Variants of a nanobody against a Lactobacillus DUF1659 protein

Target, a DUF1659 domain-containing protein from Lactobacillus: MKILSAFTGRKMTVSYMVDGEEKKKSFSLAHVKQDASYENIYTVAQALGSLVNGTVVGTQVSDTNIIDADGE

Starting nanobody (VHH): EVQLVESGGGVVQPGRSLRLSCAASGFTFSNYGMHWVRQAPGKGLEWIGNILPVGLTFYNPSLKSLVTISRDDSTNTLYLQMNSLRAEDTAIYYCARDSPDHITIFGVSEDAYWGKGTLVTVSS

Predicted complex (target, then binder):
């Protein structure tokens, strides 16, 4: 039995804090390219955090893959 | 109770413009990111764009030149301006609210709150 896989998408999620607020907030970007470097992803996260007047406290990348068995 | 009520749909001729409204109630509107999404007959959902609480907007690249999203926090109303309408713009148009303390860009999360939609028909 042979297992096949296919990448179906990448999402990044950024956690941030806003001065004067106690709750952690987040934003997500869908459709991140699979070959985007973690350095570029981190840079984008920091830039978007500043646009919402937030201090970034976490950056997460999630990849989705479909897996299935070859019918042999 | 959270409510989102879309309006402004109807039959419109090709080449014309149309502005849709989404009246929000039951939550602090100014704290949430809001989205427009559409579904053409027999097709899947197509994300149009969103607007953040601070007013920054993001759009589906294939629709960016045709649409403008705005919000009026004093009247709790979200707007979608559509220009140069074509037959392929015939769809049910939905507004959607992000989940609490989260913003999604270039898509809508599964746990967003959705309105019931308004039908736009572009027909000669």
């Amino acid at each position: 039995m042979k297992i096949l896989s296919a990448f179906t998408g990448r999402k990044m999620t950024v956690s941030y804090m806003v001065d004067g607020e106690e709750k952690k907030k987040s934003f997500s970007l869908a459709h991140v390219k699979q070959d985007a470097s973690y350095e570029n992803i981190y840079t984008v996260a920091q830039a978007l955090g500043s646009l919402v007047n937030g201090t970034v406290v976490g950056t997460q990348v999630s990849d989705t893959n479909i897996i299935d068995a070859d019918g042999e | 109770e959270v409510q989102l009520v879309e309006s402004g749909g109807g039959v419109v001729q090709p080449g014309r413009s149309l502005r849709l409204s989404c009246a929000a109630s039951g939550f602090t509107f100014s704290n949430y990111g809001m989205h427009w999404v559409r579904q053409a007959p027999g097709k899947g959902l197509e994300w149009i764009g969103n607007i953040l609480p601070v007013g920054l907007t993001f759009y589906n690249p294939s629709l960016k030149s045709l649409v403008t999203i705005s919000r009026d926090d004093s009247t709790n109303t979200l707007y979608l301006q559509m220009n140069s309408l074509r037959a392929e713009d015939t769809a049910i148009y939905y507004c959607a609210r992000d989940s609490p303390d989260h913003i999604t860009i270039f898509g809508v999360s599964e746990d967003a709150y959705w309105g019931k939609g308004t039908l736009v028909t572009v027909s000669s």

The site centred on a target strand running from K25 to A30, flanked by loop residues K23, K24 and H31. Beside it lay Y16, on another strand, and the helical residues L48, L51 and V52. Numbering is sequential along each chain and follows no antibody scheme.

The starting binder laid CDR3 along that strand, making backbone hydrogen bonds from D101 to target S26, from I103 to S26 and S28, and from I105 to S28 and A30. Binder D101 also formed a salt bridge with target K23, while H102 hydrogen-bonded to both serines. Binder I103 rested against target F27, and I105 against L29.

All structures and effects on binding here were computed, judged from a model's prediction of the interface rather than measured. Each variant made two replacements in the incumbent, the best binder up to that point.

1. With L52->I in CDR2 and T104->S in CDR3, the variant outperformed the start in silico and became the incumbent. Binder residue 52 traded a glancing contact with target V52 for one with F27, and residue 104 still only grazed S28. Nearby, binder I105 gained packing against F27, while H102 lost its packing on S26 and F27. The benefit may have come from CDR3 settling differently, but cannot be assigned to either replacement.

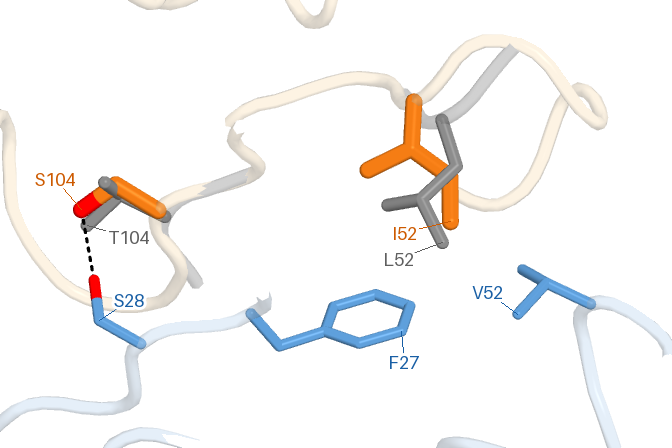
T104->S and L52->I, with old side chains in gray, new ones in orange, and target F27, S28 and V52 in blue. Throughout, dashed lines are the polar contacts of just the one model drawn; the text follows the consensus of the predictions, so the two can differ.

2. The CDR3 pair D101->E and S104->Y scored far below the incumbent. D101 had made a backbone hydrogen bond to target S26, and S104 had brushed S28. The variant could not be placed reliably, so its contacts are unknown. Glutamate keeps the charge but adds length, and tyrosine is much larger than serine, so either might have disturbed the strand pairing.

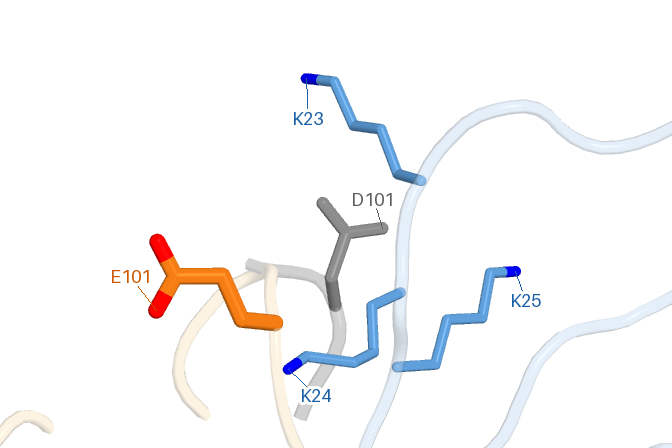
D101->E, overlaid on the incumbent's pose, near target K23, K24 and K25.

3. At the same positions, D101->A and S104->L were predicted to diminish binding sharply. No dependable pose showed what became of the contacts with target S26 and S28. Alanine removed a negative charge near the target's run of lysines, while leucine replaced a small polar group with nonpolar bulk. Lost charge could not also explain variant 2, so shape at one or both positions probably mattered.

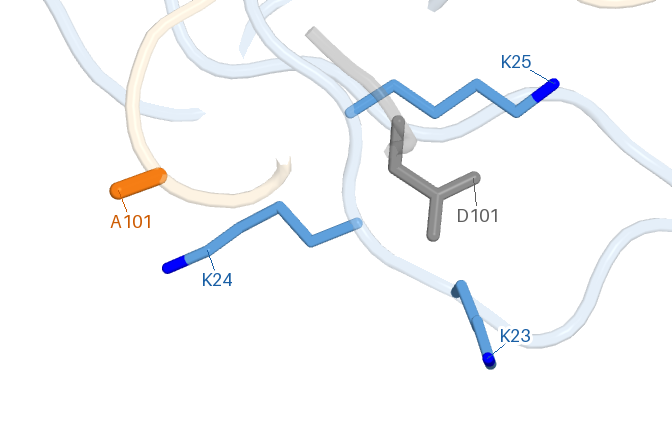
D101->A, superimposed on the incumbent's pose, beside target K23, K24 and K25.

4. Combining V54->T in CDR2 with I103->L in CDR3 came out ahead in the prediction, and both were carried forward. Binder L103 kept the backbone bonds to target S26 and S28 and the packing on F27. Residue 54 shifted its faint contact from target V52 to L51. Binder H102 regained its packing on S26 and F27, as I105 lost its own on F27. Leucine branches farther from the backbone and may have fitted better, although its effect was not isolated.

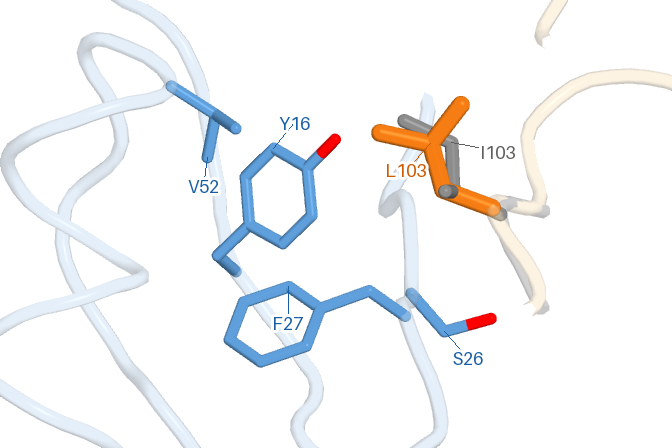
I103->L among target Y16, S26, F27 and V52.

5. The variant carrying T54->E and I105->W underperformed badly in silico. Binder T54 had only skimmed target L51, whereas I105 had bonded to the backbone of S28 and A30 and leaned on L29. The new arrangement was uncertain. Tryptophan may have been too large beside the paired strand, though a charge near the nonpolar helix surface could also have contributed.

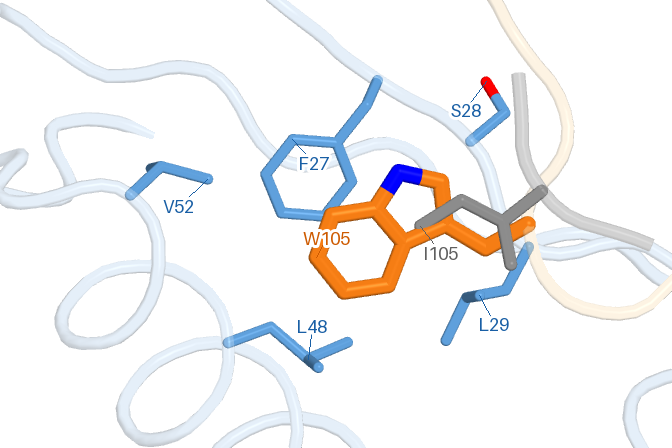
I105->W with target F27, S28, L29, L48 and V52.

6. T54->M together with L103->T was predicted to destabilize the complex greatly. Binder L103 had covered target F27 in the middle of the paired segment, while T54 lay at the margin by L51. No trustworthy pose emerged. Threonine, shorter and more polar than leucine, would be expected to cover an aromatic ring poorly, but methionine's part remained unresolved.

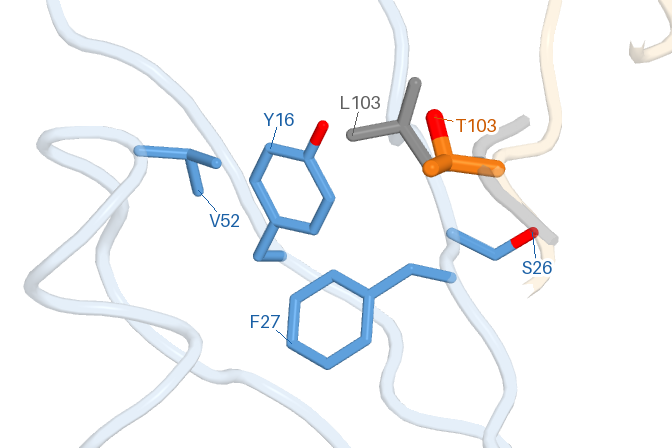
L103->T beside target Y16, S26, F27 and V52.

7. Replacing L56->E in CDR2 and F106->Y in CDR3 left the variant far behind in the prediction. Binder L56 had lightly touched target L51, and F106 had lain against L29; neither successor could be located with confidence. Both replacements added polarity next to a target leucine, and the cost of burying a carboxylate or hydroxyl is one possible explanation.

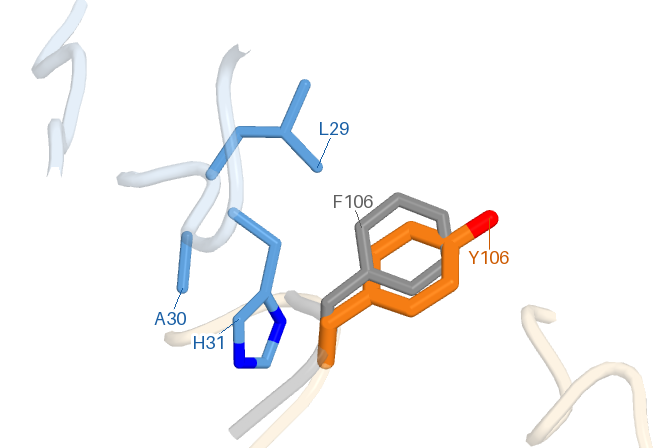
F106->Y near target L29, A30 and H31.

8. The CDR3 replacements H102->L and F106->M scored far lower than the incumbent. Binder H102 had hydrogen-bonded to target S26 and S28 and packed along S26 through S28, while F106 met L29. The model settled on no reliable alternative. Leucine's side chain cannot form hydrogen bonds, which suggests a poor match for the serines, but histidine was never replaced alone.

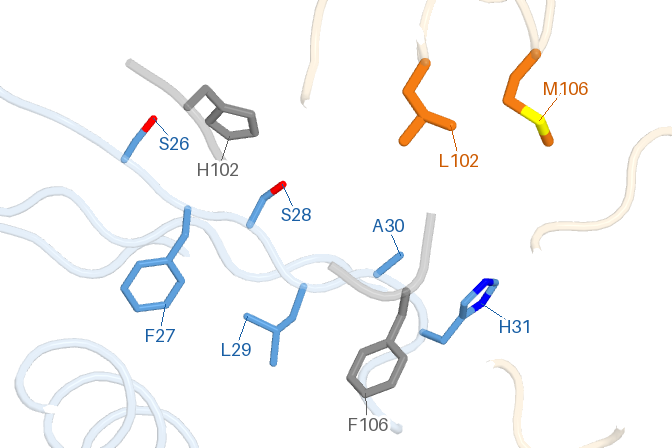
H102->L and F106->M, overlaid on the incumbent's pose, along target S26 through H31.

9. A large drop in binding was predicted for L103->Q with F106->V. The old side chains had packed against target F27 and L29, respectively, and the new ones had no well-defined placement. Glutamine brought a polar amide to a nonpolar contact and valine shortened the reach at 106, so packing may have suffered at both points.

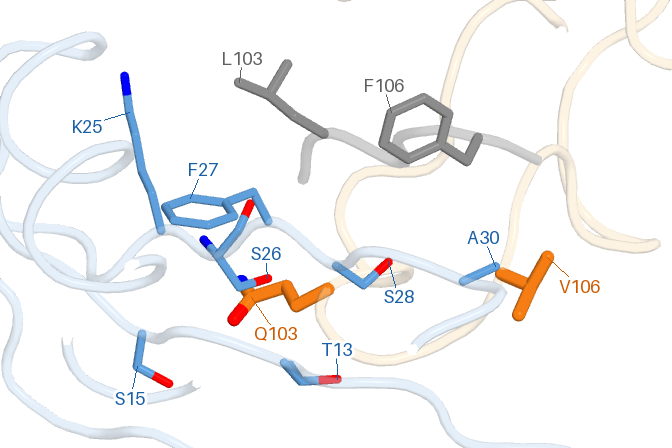
L103->Q and F106->V, laid onto the incumbent's pose, with target residues including S26, F27, S28 and A30.

10. With D101->T and L103->S, the variant fell far behind in silico. Both original residues had paired with the target backbone, and L103 had also covered F27. The resulting pose was too uncertain to interpret. Backbone bonds remain chemically possible with these replacements, so the likelier losses were leucine's nonpolar surface, aspartate's shape and charge, or both.

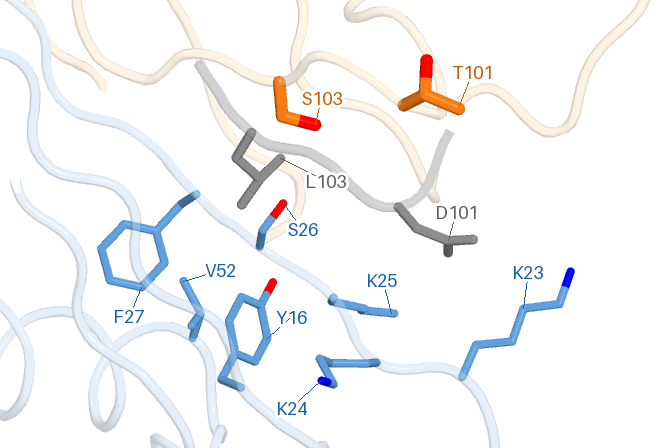
D101->T and L103->S, set on the incumbent's pose, with target Y16, K23 through F27, and V52.

11. Exchanging isomers through L103->I and I105->L scored about level with the incumbent, which was retained. Binder I103 preserved the backbone bonds and the contact with target F27. L105 kept its bonds to S28 and A30 and its packing on L29, and also reached F27 and L48. Similar hydrophobic residues were thus tolerated in this combination, although the added contacts brought no predicted gain.

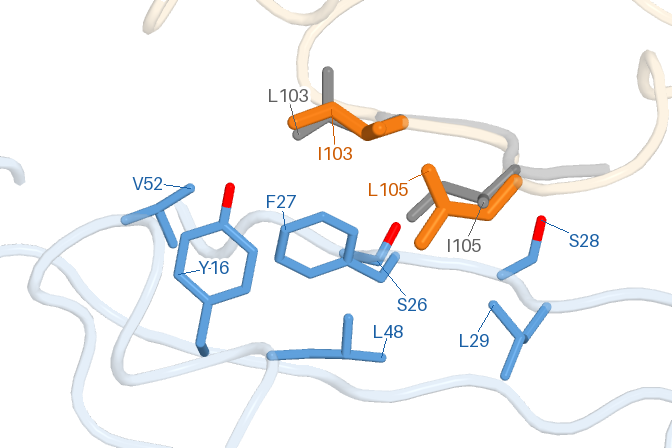
L103->I and I105->L against target Y16, S26 through L29, L48 and V52.

12. D101->F and L103->E were predicted to destabilize the complex severely. The incumbent's backbone pairing with target S26 and S28 gave way to an unreliable pose. Glutamate at 103 would put a charge where leucine had met F27, while phenylalanine at 101 would replace a small acid near the target lysines. Either could have been responsible.

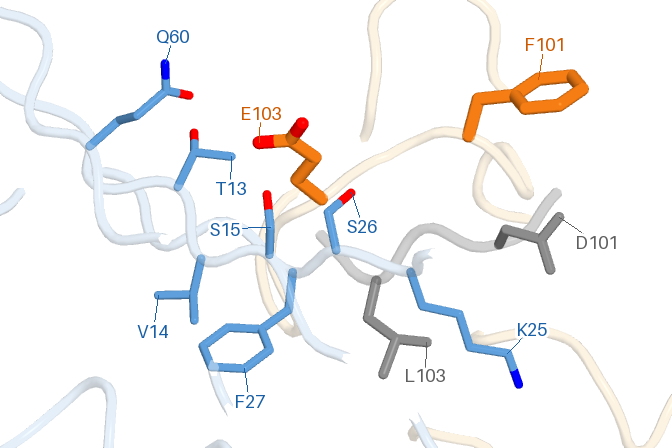
D101->F and L103->E, overlaid on the incumbent's pose, with target T13 through S15, K25 through F27, and Q60.

13. Pairing D101->F with L103->I also scored far below the incumbent. Again, no firm placement showed whether the contacts with target S26, F27 and S28 survived. Isoleucine at 103 had supported those contacts in the start and in variant 11, so suspicion falls mainly on the bulky, uncharged ring at 101.

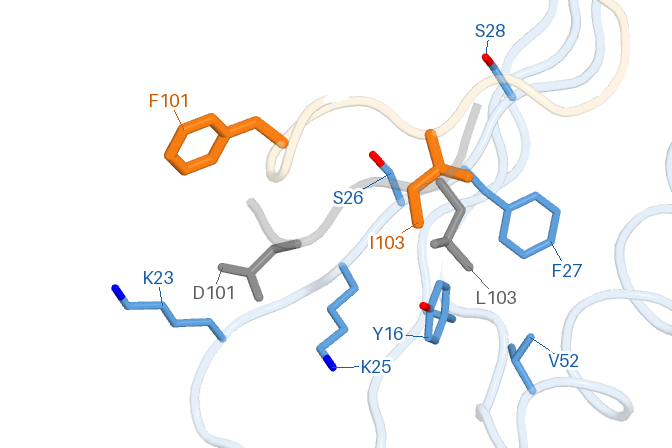
D101->F and L103->I near target Y16, K23, K25 through S28, and V52.

14. T54->V and F106->N were predicted to boost binding, and this variant became the incumbent. Where binder F106 had packed only on target L29, N106 lay against L29 and A30 and hydrogen-bonded to the A30 backbone. The restored V54 grazed target L51 and V52. Binder I105 lost its backbone bond to A30 but gained packing on F27 and S28. A compact amide plausibly suited the end of the strand by satisfying a backbone group, though valine may have shared in the gain.

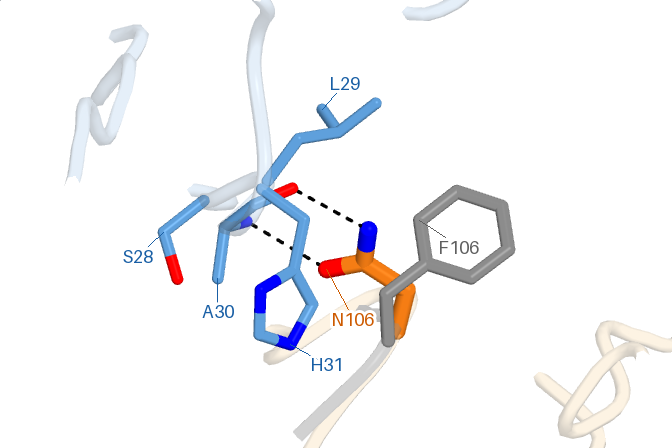
F106->N beside target S28, L29, A30 and H31.

15. The variant with L103->V and I105->L underperformed by a wide margin in silico. Both positions kept their backbone bonds, but the shorter V103 no longer packed on target F27. L105 retained F27 while losing the packing that isoleucine had made on S28 and L29. This suggests that strand pairing needed the support of well-fitted side chains.

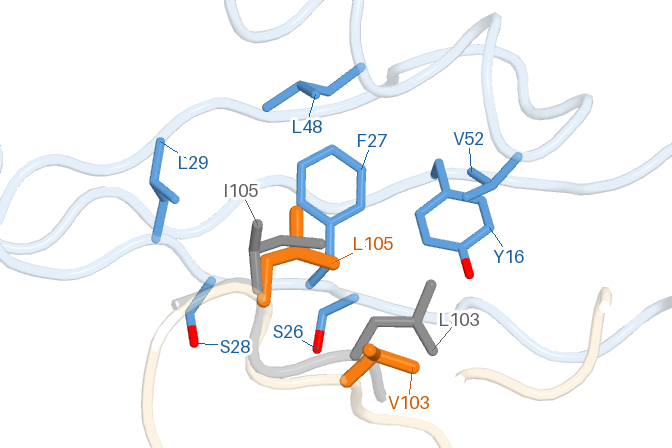
L103->V and I105->L with target Y16, S26 through L29, L48 and V52.

16. V54->K with N106->Y came out far behind in the prediction. Binder K54 made more contact than valine had, lying against target L51 and hydrogen-bonding to target N53. Y106, however, merely brushed L29 and lost both the packing and the hydrogen bond at A30, while binder I105 lost its packing on S28. The losses along the strand appear to have outweighed anything gained by CDR2.

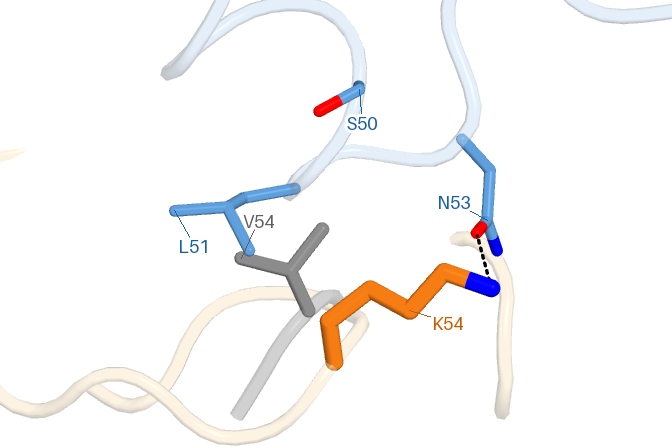
V54->K, with the incumbent laid onto the variant's pose, near target S50, L51 and N53.

17. Introducing D101->F and I105->V was predicted to diminish binding greatly. Binder D101 had bonded to the backbone of target S26, and I105 had spanned F27, S28 and L29. The variant had no dependable pose. Valine offers less packing surface, but phenylalanine at 101 was shared with variants 12 and 13 and may have been enough to explain the drop.

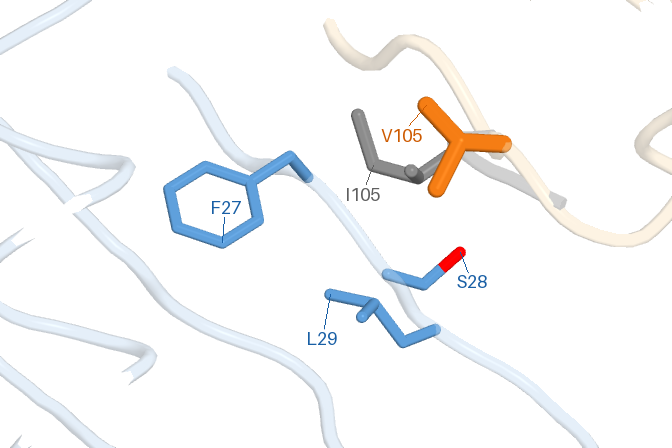
I105->V, superimposed on the incumbent's pose, by target F27, S28 and L29.

The best design overall was variant 14: EVQLVESGGGVVQPGRSLRLSCAASGFTFSNYGMHWVRQAPGKGLEWIGNIIPVGLTFYNPSLKSLVTISRDDSTNTLYLQMNSLRAEDTAIYYCARDSPDHLSINGVSEDAYWGKGTLVTVSS

It carried L52->I, I103->L, T104->S and F106->N, with position 54 back at valine. It scored far above the start, and its interface was predicted with moderate confidence.

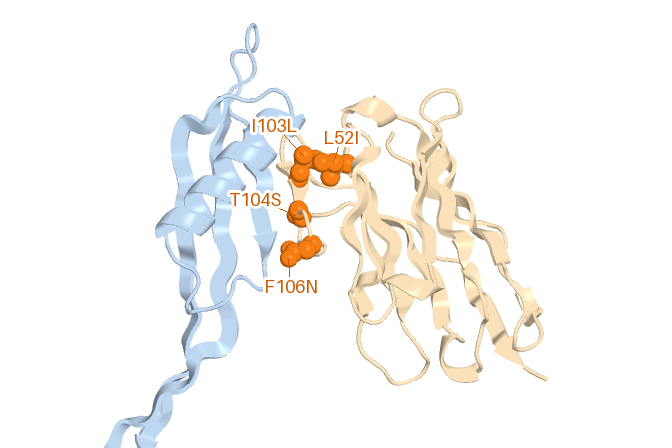
The final complex, with the target in pale blue, the binder in pale orange and side chains that differ from the start as orange spheres.

Against this target, the predictions favored a CDR3 that paired with the strand at S26 and S28 and covered the neighbouring nonpolar side chains. That meant medium-sized aliphatic residues at binder positions 103 and 105, with leucine over target F27 and isoleucine across F27 to L29 in the best design. Polar binder residues completed the fit: aspartate at 101 near the target lysines, histidine at 102 bonding to the serines, and asparagine at 106 reaching the A30 backbone. Serine sufficed at 104, while V54 and L56 in CDR2 offered nonpolar surface to target L51.

The predictions disfavored variants that replaced binder D101 or H102, made 103 shorter or polar, put bulky groups at 104, used tryptophan or valine at 105, put tyrosine, methionine or valine at 106, or added charge at 54 or 56. Because every replacement came with a partner, these preferences remain inferences, best supported at the repeatedly varied positions 101 and 103.